The target is Stage III sporulation protein AA, from Bacillales.

Target sequence: MLRDLLRLFPQPVQSFIESLRTAELEELEEIRLRVGQPVECLFASRSVYSTNPLYRFSVADASYVLNQLSQYSLYAFEEELQKGYITVAGGHRVGLAGKTVLENGAVQTIRPVSSFNVRIARQKIGAAEKVIDKLYDRQTRSWQNALLIGPPQTGKTTVLRDVARIVSTGSKKNHIPSCKVGIVDERSEIAGCVAGVPQHELGVRVDVLDGCPKAEGMMMLIRSMSPDVLIVDEIGREEDVKAILEARHAGVSLIATAHGHTLEDVAKRPVFKGLFEQEAFTCVIELGKSPHPGSIKRVRRPQQTRIMR

Starting binder: SESRFPGPAAREARRFLRAAASYWRLFGPDEESFSFMRRMLNRLLRRLGASREEARFFRARLLRVYRRAVRRERQ

Folding the sequences together gives this model.
């Protein structure tokens, strides 16, 4: 897991990270490397700094890290930097900073690179365990058209990723067959792709359009990859409507996320009001943070809600 | 480009040279990155079965790409 990540770093940095306790390593969110400074490790609410008084991250260390990063992104370095980060093995993201030159609002050079921010990617296998029985319809033997909602930081993407894994692999425990999965991963957050290859464990029946706009990607996958299920993060734009309805007409199930606290909040937005009126989703799951991110607050049926009004 | 070496090893080497040029444009040339790129190119050529002649040619081309980046940096 972290072994491949540590290979990016000079030995003093590796030694410091390895000196963290197991519980700290499990909670590690970011590693920050700045020329002239100690190493910073960030956890949810605190930072820990390297304690060796003789060590500061050097210009030579920055060059070392940059050379190691070239193994992951040499052919796509410019494109990834325009996004603001480079993805490495394991789905981790590395931000670079330093002296920049811009042209037409785009980064042309970073000379020198003087700091790095390494964001730790984690997959939570089992994050969708509690939702699967709500999403899979045993009578029709198919996945429902479903929307997972919650405010930022409620684990929507973490749950969605695990749904994709279960759809792809099936579940003997739940008597669910394996299905073909199409993922539109516009921001590379679901699959964490490096050069288009998923870094998270998603099973063997997944096709990913990495970096593709959502509406266009959904249409492409429906036409070209014959998915049983589409997985898309953060829908809610007008452009998404046609693609969502096309999936329905093609018999393709859609499982997606959206921001919002409740079904009522989301339904007030014109795009979603229209989608619910056309019965685009049969299941809405409201997620929350308690007892942990990705916990189910409520399972809603939009038809029943509309009828009760 | 040149048709002297039309095989798959040469195709990948040309792609590598373009990527190295882009890297040095973004981050600037230095001796350590040149050494690192040379090692990567050698591994690529060996893996794809390049001849000694091909390897020599593309190592020379990598050096030319590097020297051009160094010259551009001074301007």
């Amino acid at each position: 897991m972290l072994r491949d990540l540590l290979r990016l770093f000079p030995q003093p940095v590796q030694s410091f990270i390895e000196s963290l306790r197991t519980a700290e390593l499990e909670e590690l969110e970011e590693i920050r490397l700045r020329v002239g400074q100690p190493v910073e490790c960030l956890f949810a609410s605190r930072s820990v700094y390297s304690t060796n008084p003789l060590y500061r991250f050097s210009v030579a260390d920055a060059s070392y890290v940059l050379n190691q990063l070239s193994q992951y992104s040499l052919y796509a370095f410019e494109e990834e930097l325009q996004k603001g980060y480079i993805t490495v093995a394991g789905g981790h993201r590395v931000g670079l900073a330093g002296k920049t030159v811009l042209e037409n609002g785009a980064v042309q050079t970073i000379r020198p690179v003087s700091s790095f921010n390494v964001r730790i990617a984690r997959q939570k296998i089992g994050a969708a365990e509690k939702v699967i029985d709500k999403l899979y319809d045993r009578q029709t033997r198919s996945w429902q058209n479903a929307l997972l909602i919650g405010p930022p930081q409620t684990g929507k993407t973490t749950v969605l990723r695990d749904v994709a894994r279960i759809v792809s692999t099936g579940s003997k425990k739940n008597h669910i067959p394996s299905c073909k999965v199409g993922i539109v991963d516009e921001r590379s957050e679901i699959a964490g792709c490096v050069a288009g290859v998923p870094q998270h464990e998603l099973g063997v029946r997944v096709d990913v359009l990495d970096g593709c706009p959502k509406a266009e990607g959904m249409m492409m996958l429906i036409r070209s990859m014959s998915p049983d299920v589409l997985i898309v993060d953060e829908i809610g734009r007008e452009e998404d409507v046609k693609a969502i309805l096309e999936a329905r007409h093609a018999g393709v199930s859609l499982i997606a996320t959206a921001h919002g606290h409740t079904l009522e909040d989301v339904a007030k937005r014109p795009v979603f009001k229209g989608l619910f009126e056309q019965e685009a989703f049969t299941c809405v799951i409201e997620l929350g943070k308690s007892p942990h991110p990705g916990s189910i607050k409520r399972v809603r049926r939009p038809q029943q809600t509309r009828i009760m009004r | 480009s040149e048709s002297r070496f039309p095989g798959p090893a040469a195709r990948e080497a040309r792609r590598f040279l373009r990527a190295a040029a882009s890297y040095w444009r973004l981050f600037g040339p230095d001796e350590e990155s040149f050494s690192f790129m040379r090692r990567m190119l050698n591994r690529l050529l060996r893996r794809l079965g390049a001849s000694r002649e091909e390897a020599r040619f593309f190592r020379a081309r990598l050096l030319r790409v590097y020297r051009r980046a160094v010259r551009r940096e001074r301007q």

All structures and binding outcomes here are computed predictions, not laboratory measurements.

Round 1 tries Leu26→Asp/Phe36→Asp. In the binder's first helix, Leu26 touches target Glu78 and Leu81 and shares a backbone hydrogen bond with Ile110; in its second, Phe36 meets target Asn67 and Gln71. The variant is predicted to engage the target far less strongly than the starting design, which remains the baseline. No reliable pose emerges, probably because charged aspartates replace nonpolar packing surfaces poorly.

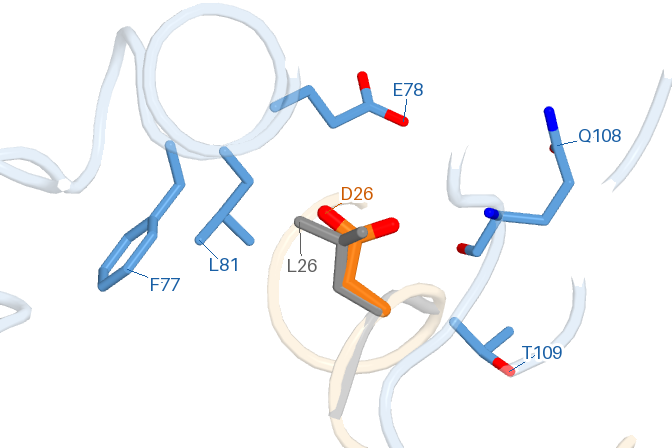
Leu26→Asp overlaid on the baseline pose near target Phe77, Glu78 and Leu81, with the old side chain gray, the new one orange and target residues blue. Only one of the repeated predictions is pictured each time, with dashes for its possible hydrogen bonds; the text counts only contacts that most of the models share.

Round 2 makes Ser22→Arg/Tyr23→Trp in the first helix. Ser22 hydrogen-bonds to target Glu78, while Tyr23 lies against target Leu66, Ser70, Leu74 and Phe77 and hydrogen-bonds to Asn67. Swap these in and the predicted binding is stronger, making this the baseline. Trp23 gives up the hydrogen bond but adds target Leu69, and Arg22 rests on target Phe77. Binder Asp30 gains a hydrogen bond to target Ser63, while binder Arg25 loses its salt bridge to Glu78. The larger ring plausibly covers this greasy patch better, though either mutation could be responsible.

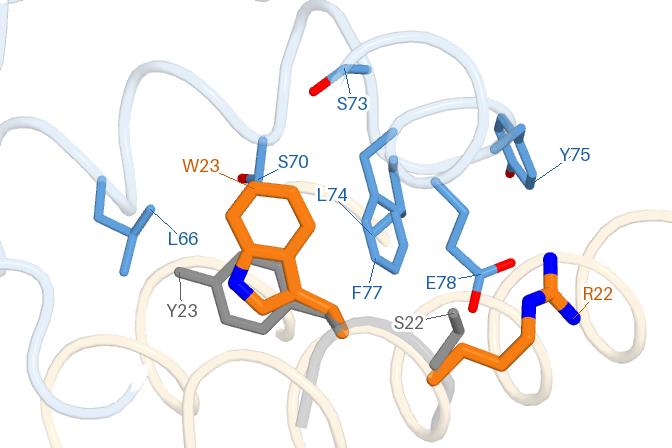
Ser22→Arg/Tyr23→Trp beside target Leu66, Leu74, Phe77 and Glu78.

Round 3 tests Arg15→His/Arg22→Lys, where the binder's arginines touch target Tyr75 and Phe77, respectively. The pair barely moves predicted binding, so the baseline stays. Both contacts survive, suggesting that neither needs arginine specifically.

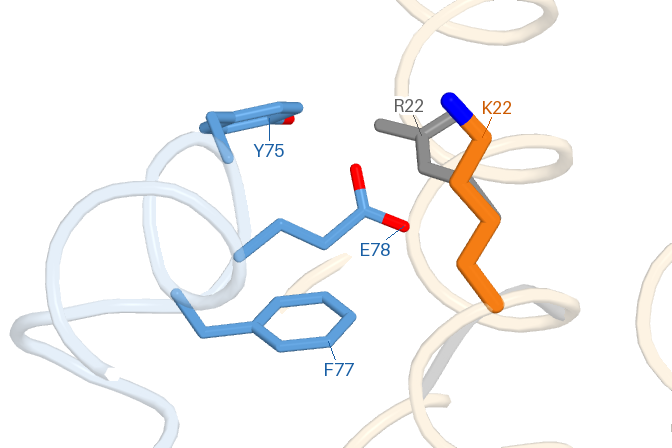
Arg22→Lys near target Tyr75, Phe77 and Glu78.

Round 4 combines Arg15→Ser, at the contact with target Tyr75, and Asp30→Glu, at the loop residue bonded to target Ser63. The mutations leave predicted affinity about level and are not kept. Glu30 preserves the hydrogen bond, while Ser15 only grazes Tyr75, hinting that this contact contributes little.

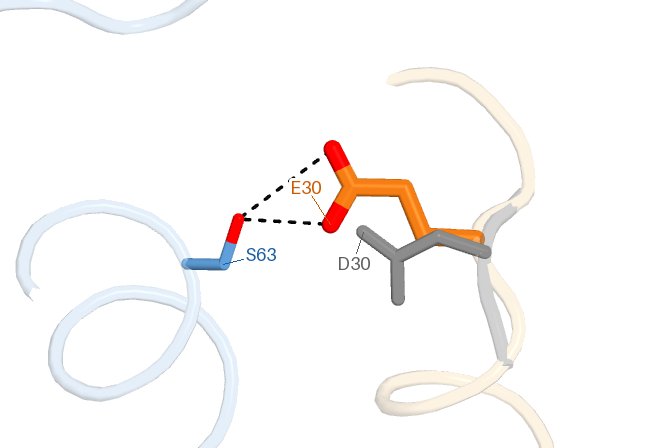
Asp30→Glu beside target Ser63.

Round 5 introduces Arg22→Met/Glu32→Asp. Arg22 leans on target Phe77, and Glu32, in the second helix, skims target Ser63 and Asn67. The variant is modelled to engage less strongly than the baseline and is dropped. Met22 touches target Phe77 and Glu78 and Asp32 stays peripheral, but binder Asp30 loses its bond to Ser63. That loss may matter, as may removing a positive charge near Glu78.

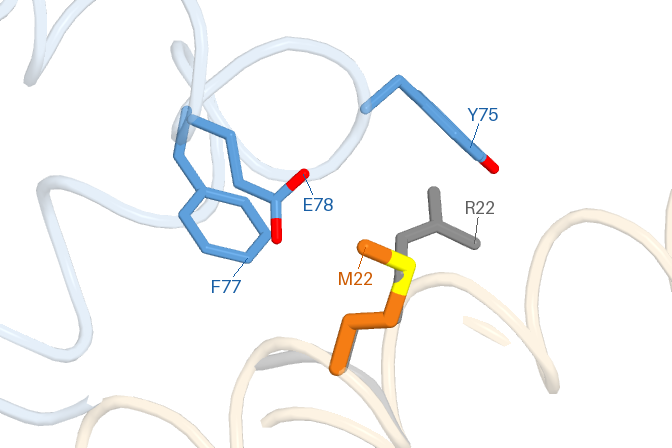
Arg22→Met near target Tyr75, Phe77 and Glu78.

Round 6 brings Arg15→Gln/Arg25→Pro. Arg15 contacts target Tyr75, and Arg25 makes a backbone hydrogen bond to target Arg111. With these swapped in, the binder is predicted to be weaker, and the baseline stands. Both contacts persist, but binder Leu26 loses its backbone bond to target Ile110, and binder Phe27 leaves target Leu96 and Ile110. Proline's rigid ring probably distorts the end of the helix, displacing its neighbors.

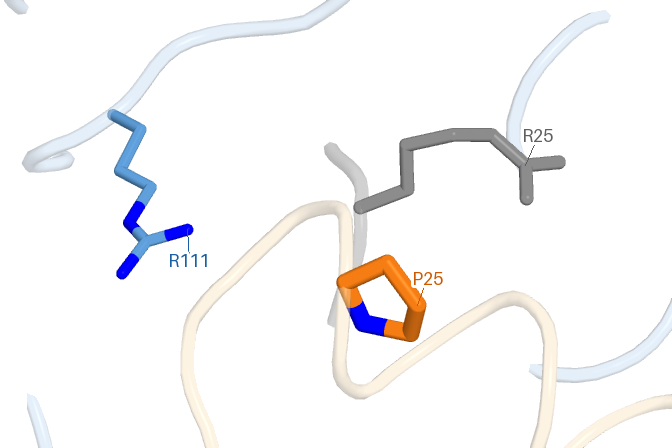
Arg25→Pro beside target Arg111.

Round 7 tries Leu26→Arg/Gly28→Tyr. In the baseline, Leu26 touches target Phe77 and Thr109 and bonds to Ile110's backbone, while loop residue Gly28 brushes target Arg111. The pair severely impairs predicted binding and is discarded. Arg26 forms a salt bridge with target Glu78, and Tyr28 meets target Arg111 and Pro112. However, the backbone bond to Ile110 disappears, as do the contacts of binder Arg22 with Phe77 and binder Phe27 with Ile110. The new interactions apparently cannot repay the disturbed fit.

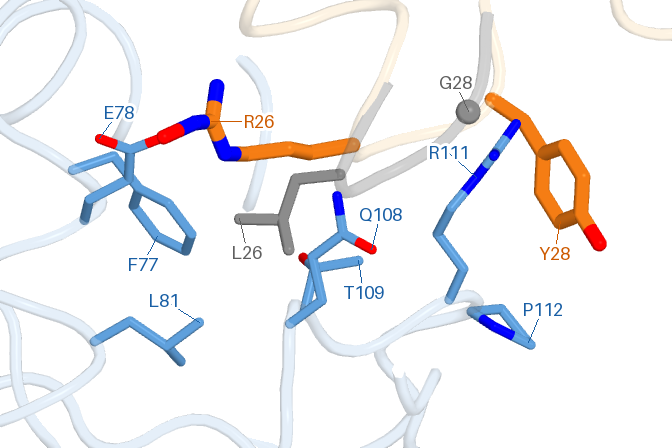
Leu26→Arg/Gly28→Tyr among target Phe77, Glu78, Arg111 and Pro112.

Round 8 pairs Leu26→Ile, next to target Phe77 and Thr109, with Phe27→Tyr, whose original ring nestles among target Leu66, Leu96, Ile110 and Val113. The mutations sharply compromise predicted affinity and are not retained. Ile26 shifts to target Leu81 and Gln82, Tyr27 hydrogen-bonds to Leu81's backbone, and binder Arg15 and Ala19 lose target Tyr75. Accommodating the hydroxyl or the branched isoleucine may pull the helix out of place.

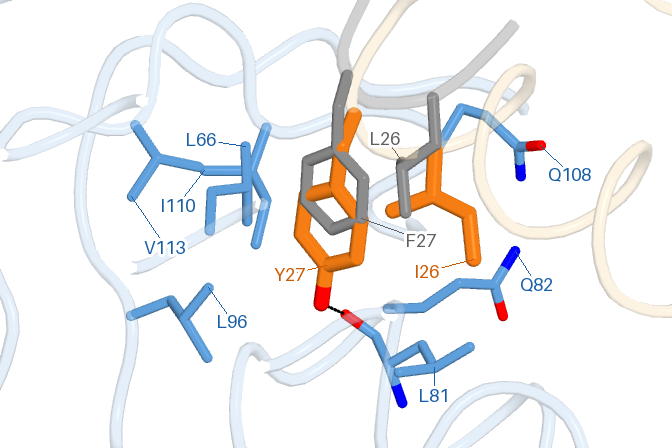
Leu26→Ile/Phe27→Tyr among target Leu66, Leu81, Gln82 and Ile110.

Round 9 makes Arg22→Asn/Phe27→Asp, replacing the residues on target Phe77 and in the pocket around target Leu96. This variant is predicted to engage far more weakly, leaving the baseline unchanged. The model finds no dependable pose. Burying a carboxylate among hydrocarbon side chains is the likeliest problem.

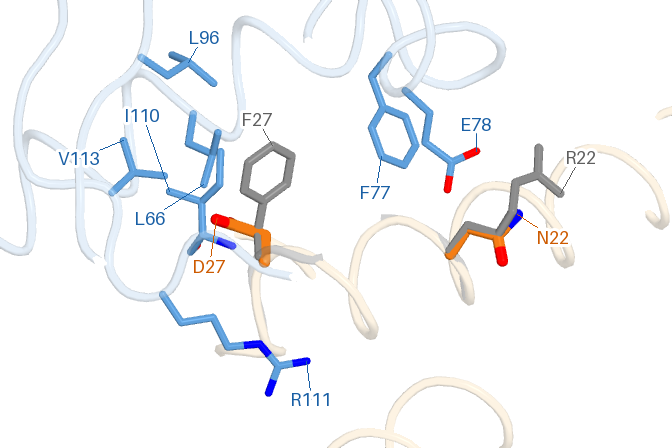
Arg22→Asn/Phe27→Asp overlaid on the baseline pose near target Leu66, Phe77 and Leu96.

Round 10 tests Leu26→Phe/Arg74→Ala. Leu26 still touches target Phe77 and Thr109, while Arg74, in the binder's third helix, has no lasting target contact. Swap these in and the binder is predicted to be much stronger, becoming the baseline. Phe26 keeps those contacts and the backbone bond while also packing against target Leu81, Val107, Gln108 and Ile110, though binder Phe27 loses Ile110. Ala74 remains uninvolved, so the ring bridging the target's helix and strand is the probable, though not isolated, cause.

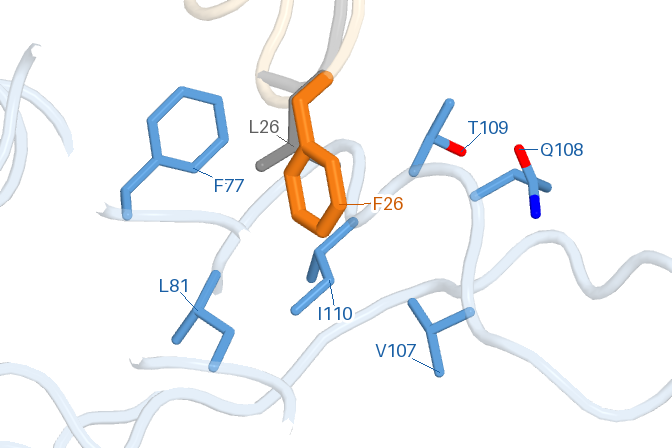
Leu26→Phe among target Phe77, Leu81, Val107 and Ile110.

Round 11 introduces Phe27→Leu/Glu32→Arg. Phe27 now contacts target Leu66, Phe77, Leu81, Leu96 and Val113, while Glu32 hardly reaches target Asn67. The pair greatly impairs predicted binding and is set aside. No credible pose results. Leucine may underfill the pocket, although the charge reversal could also contribute.

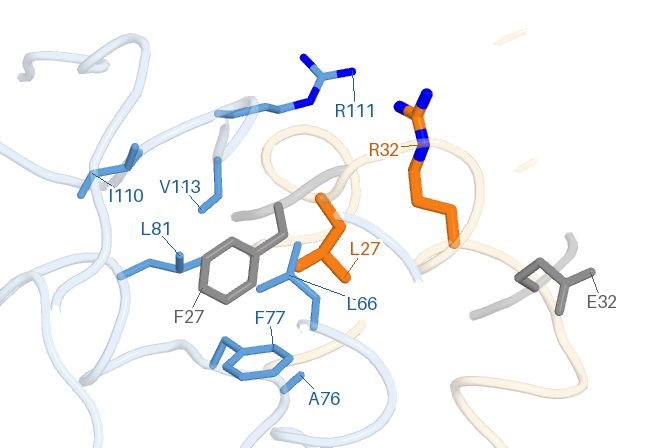
Phe27→Leu/Glu32→Arg near target Leu66, Phe77, Leu81 and Val113.

Round 12 tries Ala20→Ile/Trp23→Gln. Ala20 grazes target Leu74, and Trp23 spans target Leu66, Leu69, Ser70, Leu74 and Phe77. The mutations cut predicted affinity steeply, so the baseline holds. Both new residues pack only against Leu74, and although binder Ser33 gains a hydrogen bond to target Asn67, binder Met37 and Met40 lose target Leu74 and Gln71, respectively. Small, polar glutamine presumably cannot replace the broad indole.

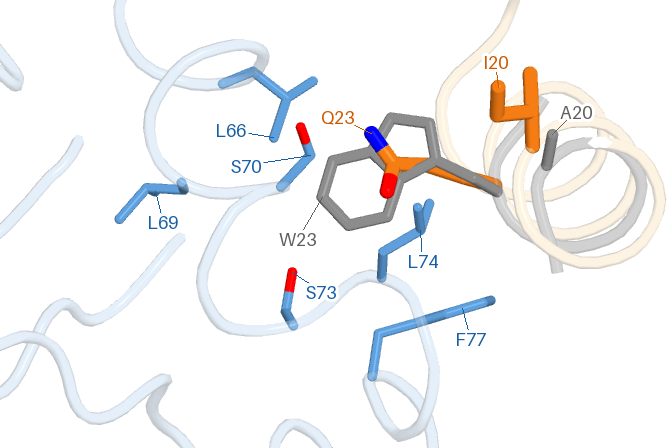
Ala20→Ile/Trp23→Gln beside target Leu66, Leu69, Leu74 and Phe77.

Round 13 combines Trp24→Val, at a residue just brushing target Arg111, with Phe27→Asp in the hydrophobic pocket. The variant is expected to engage far less strongly than the baseline and is dropped. As in round 9, no reliable pose appears, pointing toward the aspartate they share.

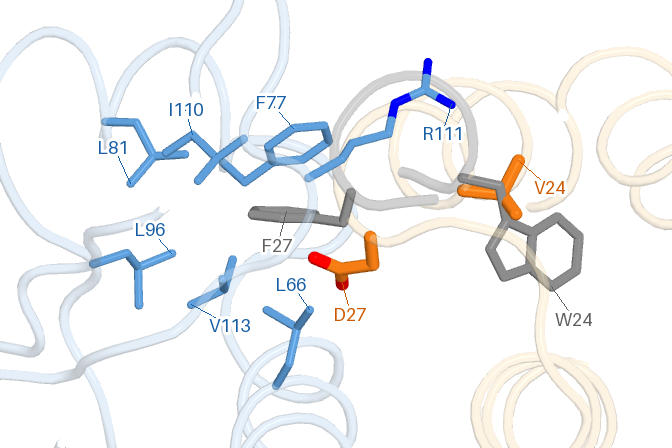
Trp24→Val/Phe27→Asp overlaid on the baseline pose near target Leu66, Leu96 and Arg111.

Round 14 makes Phe26→Tyr/Asp30→Glu. Phe26 reaches from target Phe77 to the strand carrying Ile110, and Asp30 bonds to target Ser63. With these in place, predicted binding roughly matches the baseline, which is kept. Tyr26 trades target Val107 for Glu78 and retains its backbone bond, while Glu30 still reaches Ser63. Position 26 seems to have room for a hydroxyl.

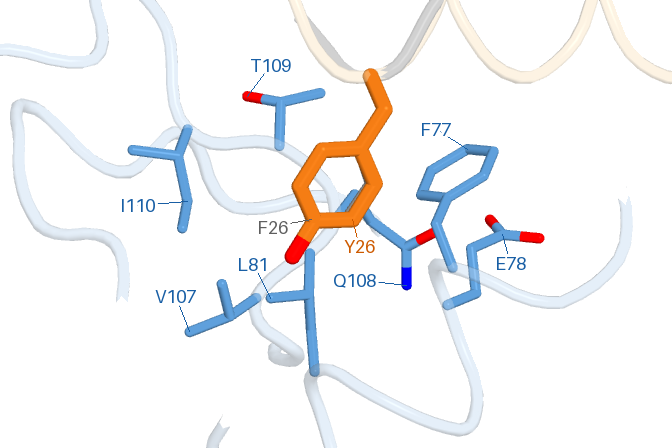
Phe26→Tyr among target Phe77, Glu78, Val107 and Ile110.

Round 15 tests Phe16→Gly/Phe27→Leu, replacing the binder's rings on target Leu74 and in the pocket around target Leu96. The pair badly impairs predicted binding and is not adopted. No trustworthy pose is found. Leucine may again be too small, while glycine removes a contact and could loosen the helix.

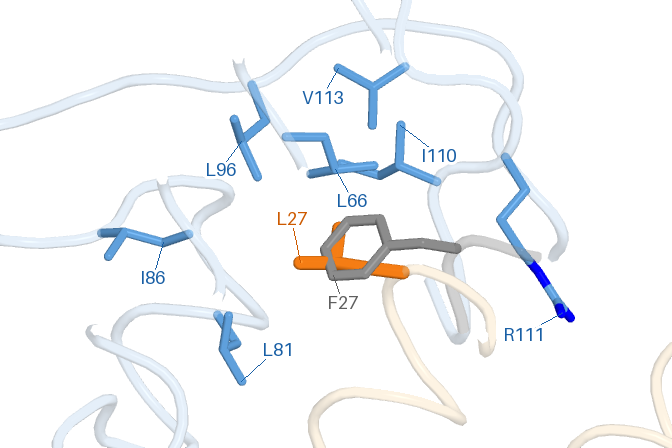
Phe27→Leu among target Leu66, Leu81, Leu96 and Val113.

The best design comes from round 10, carries Ser22→Arg/Tyr23→Trp/Leu26→Phe/Arg74→Ala, and is predicted to bind far better than the start: SESRFPGPAAREARRFLRAAARWWRFFGPDEESFSFMRRMLNRLLRRLGASREEARFFRARLLRVYRRAVRREAQ

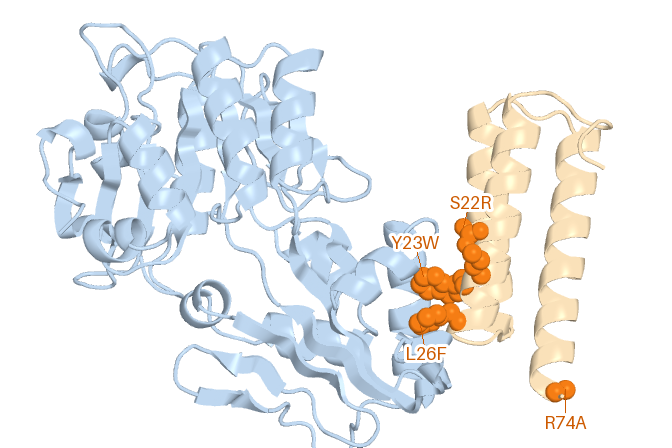
The final complex, with the target pale blue, the binder pale orange and the mutated side chains as orange spheres.

For this target, the predictions favor three aromatic anchors on the binder's first helix: tryptophan at 23 over the target's Leu66–Phe77 surface, phenylalanine or tyrosine at 26 between target Phe77 and Ile110, and phenylalanine at 27 in the pocket lined by target Leu66, Leu96 and Val113. Every variant replacing Phe27 fares far worse, though each carries a second mutation. Around these anchors, the predictions favor arginine or lysine at binder position 22, aspartate or glutamate at 30 facing target Ser63, and intact backbone bonds to target Ile110 and Arg111, while position 15 appears permissive. They argue against charged or smaller side chains at the anchors, proline at 25, and new polar contacts gained at the expense of hydrophobic fit.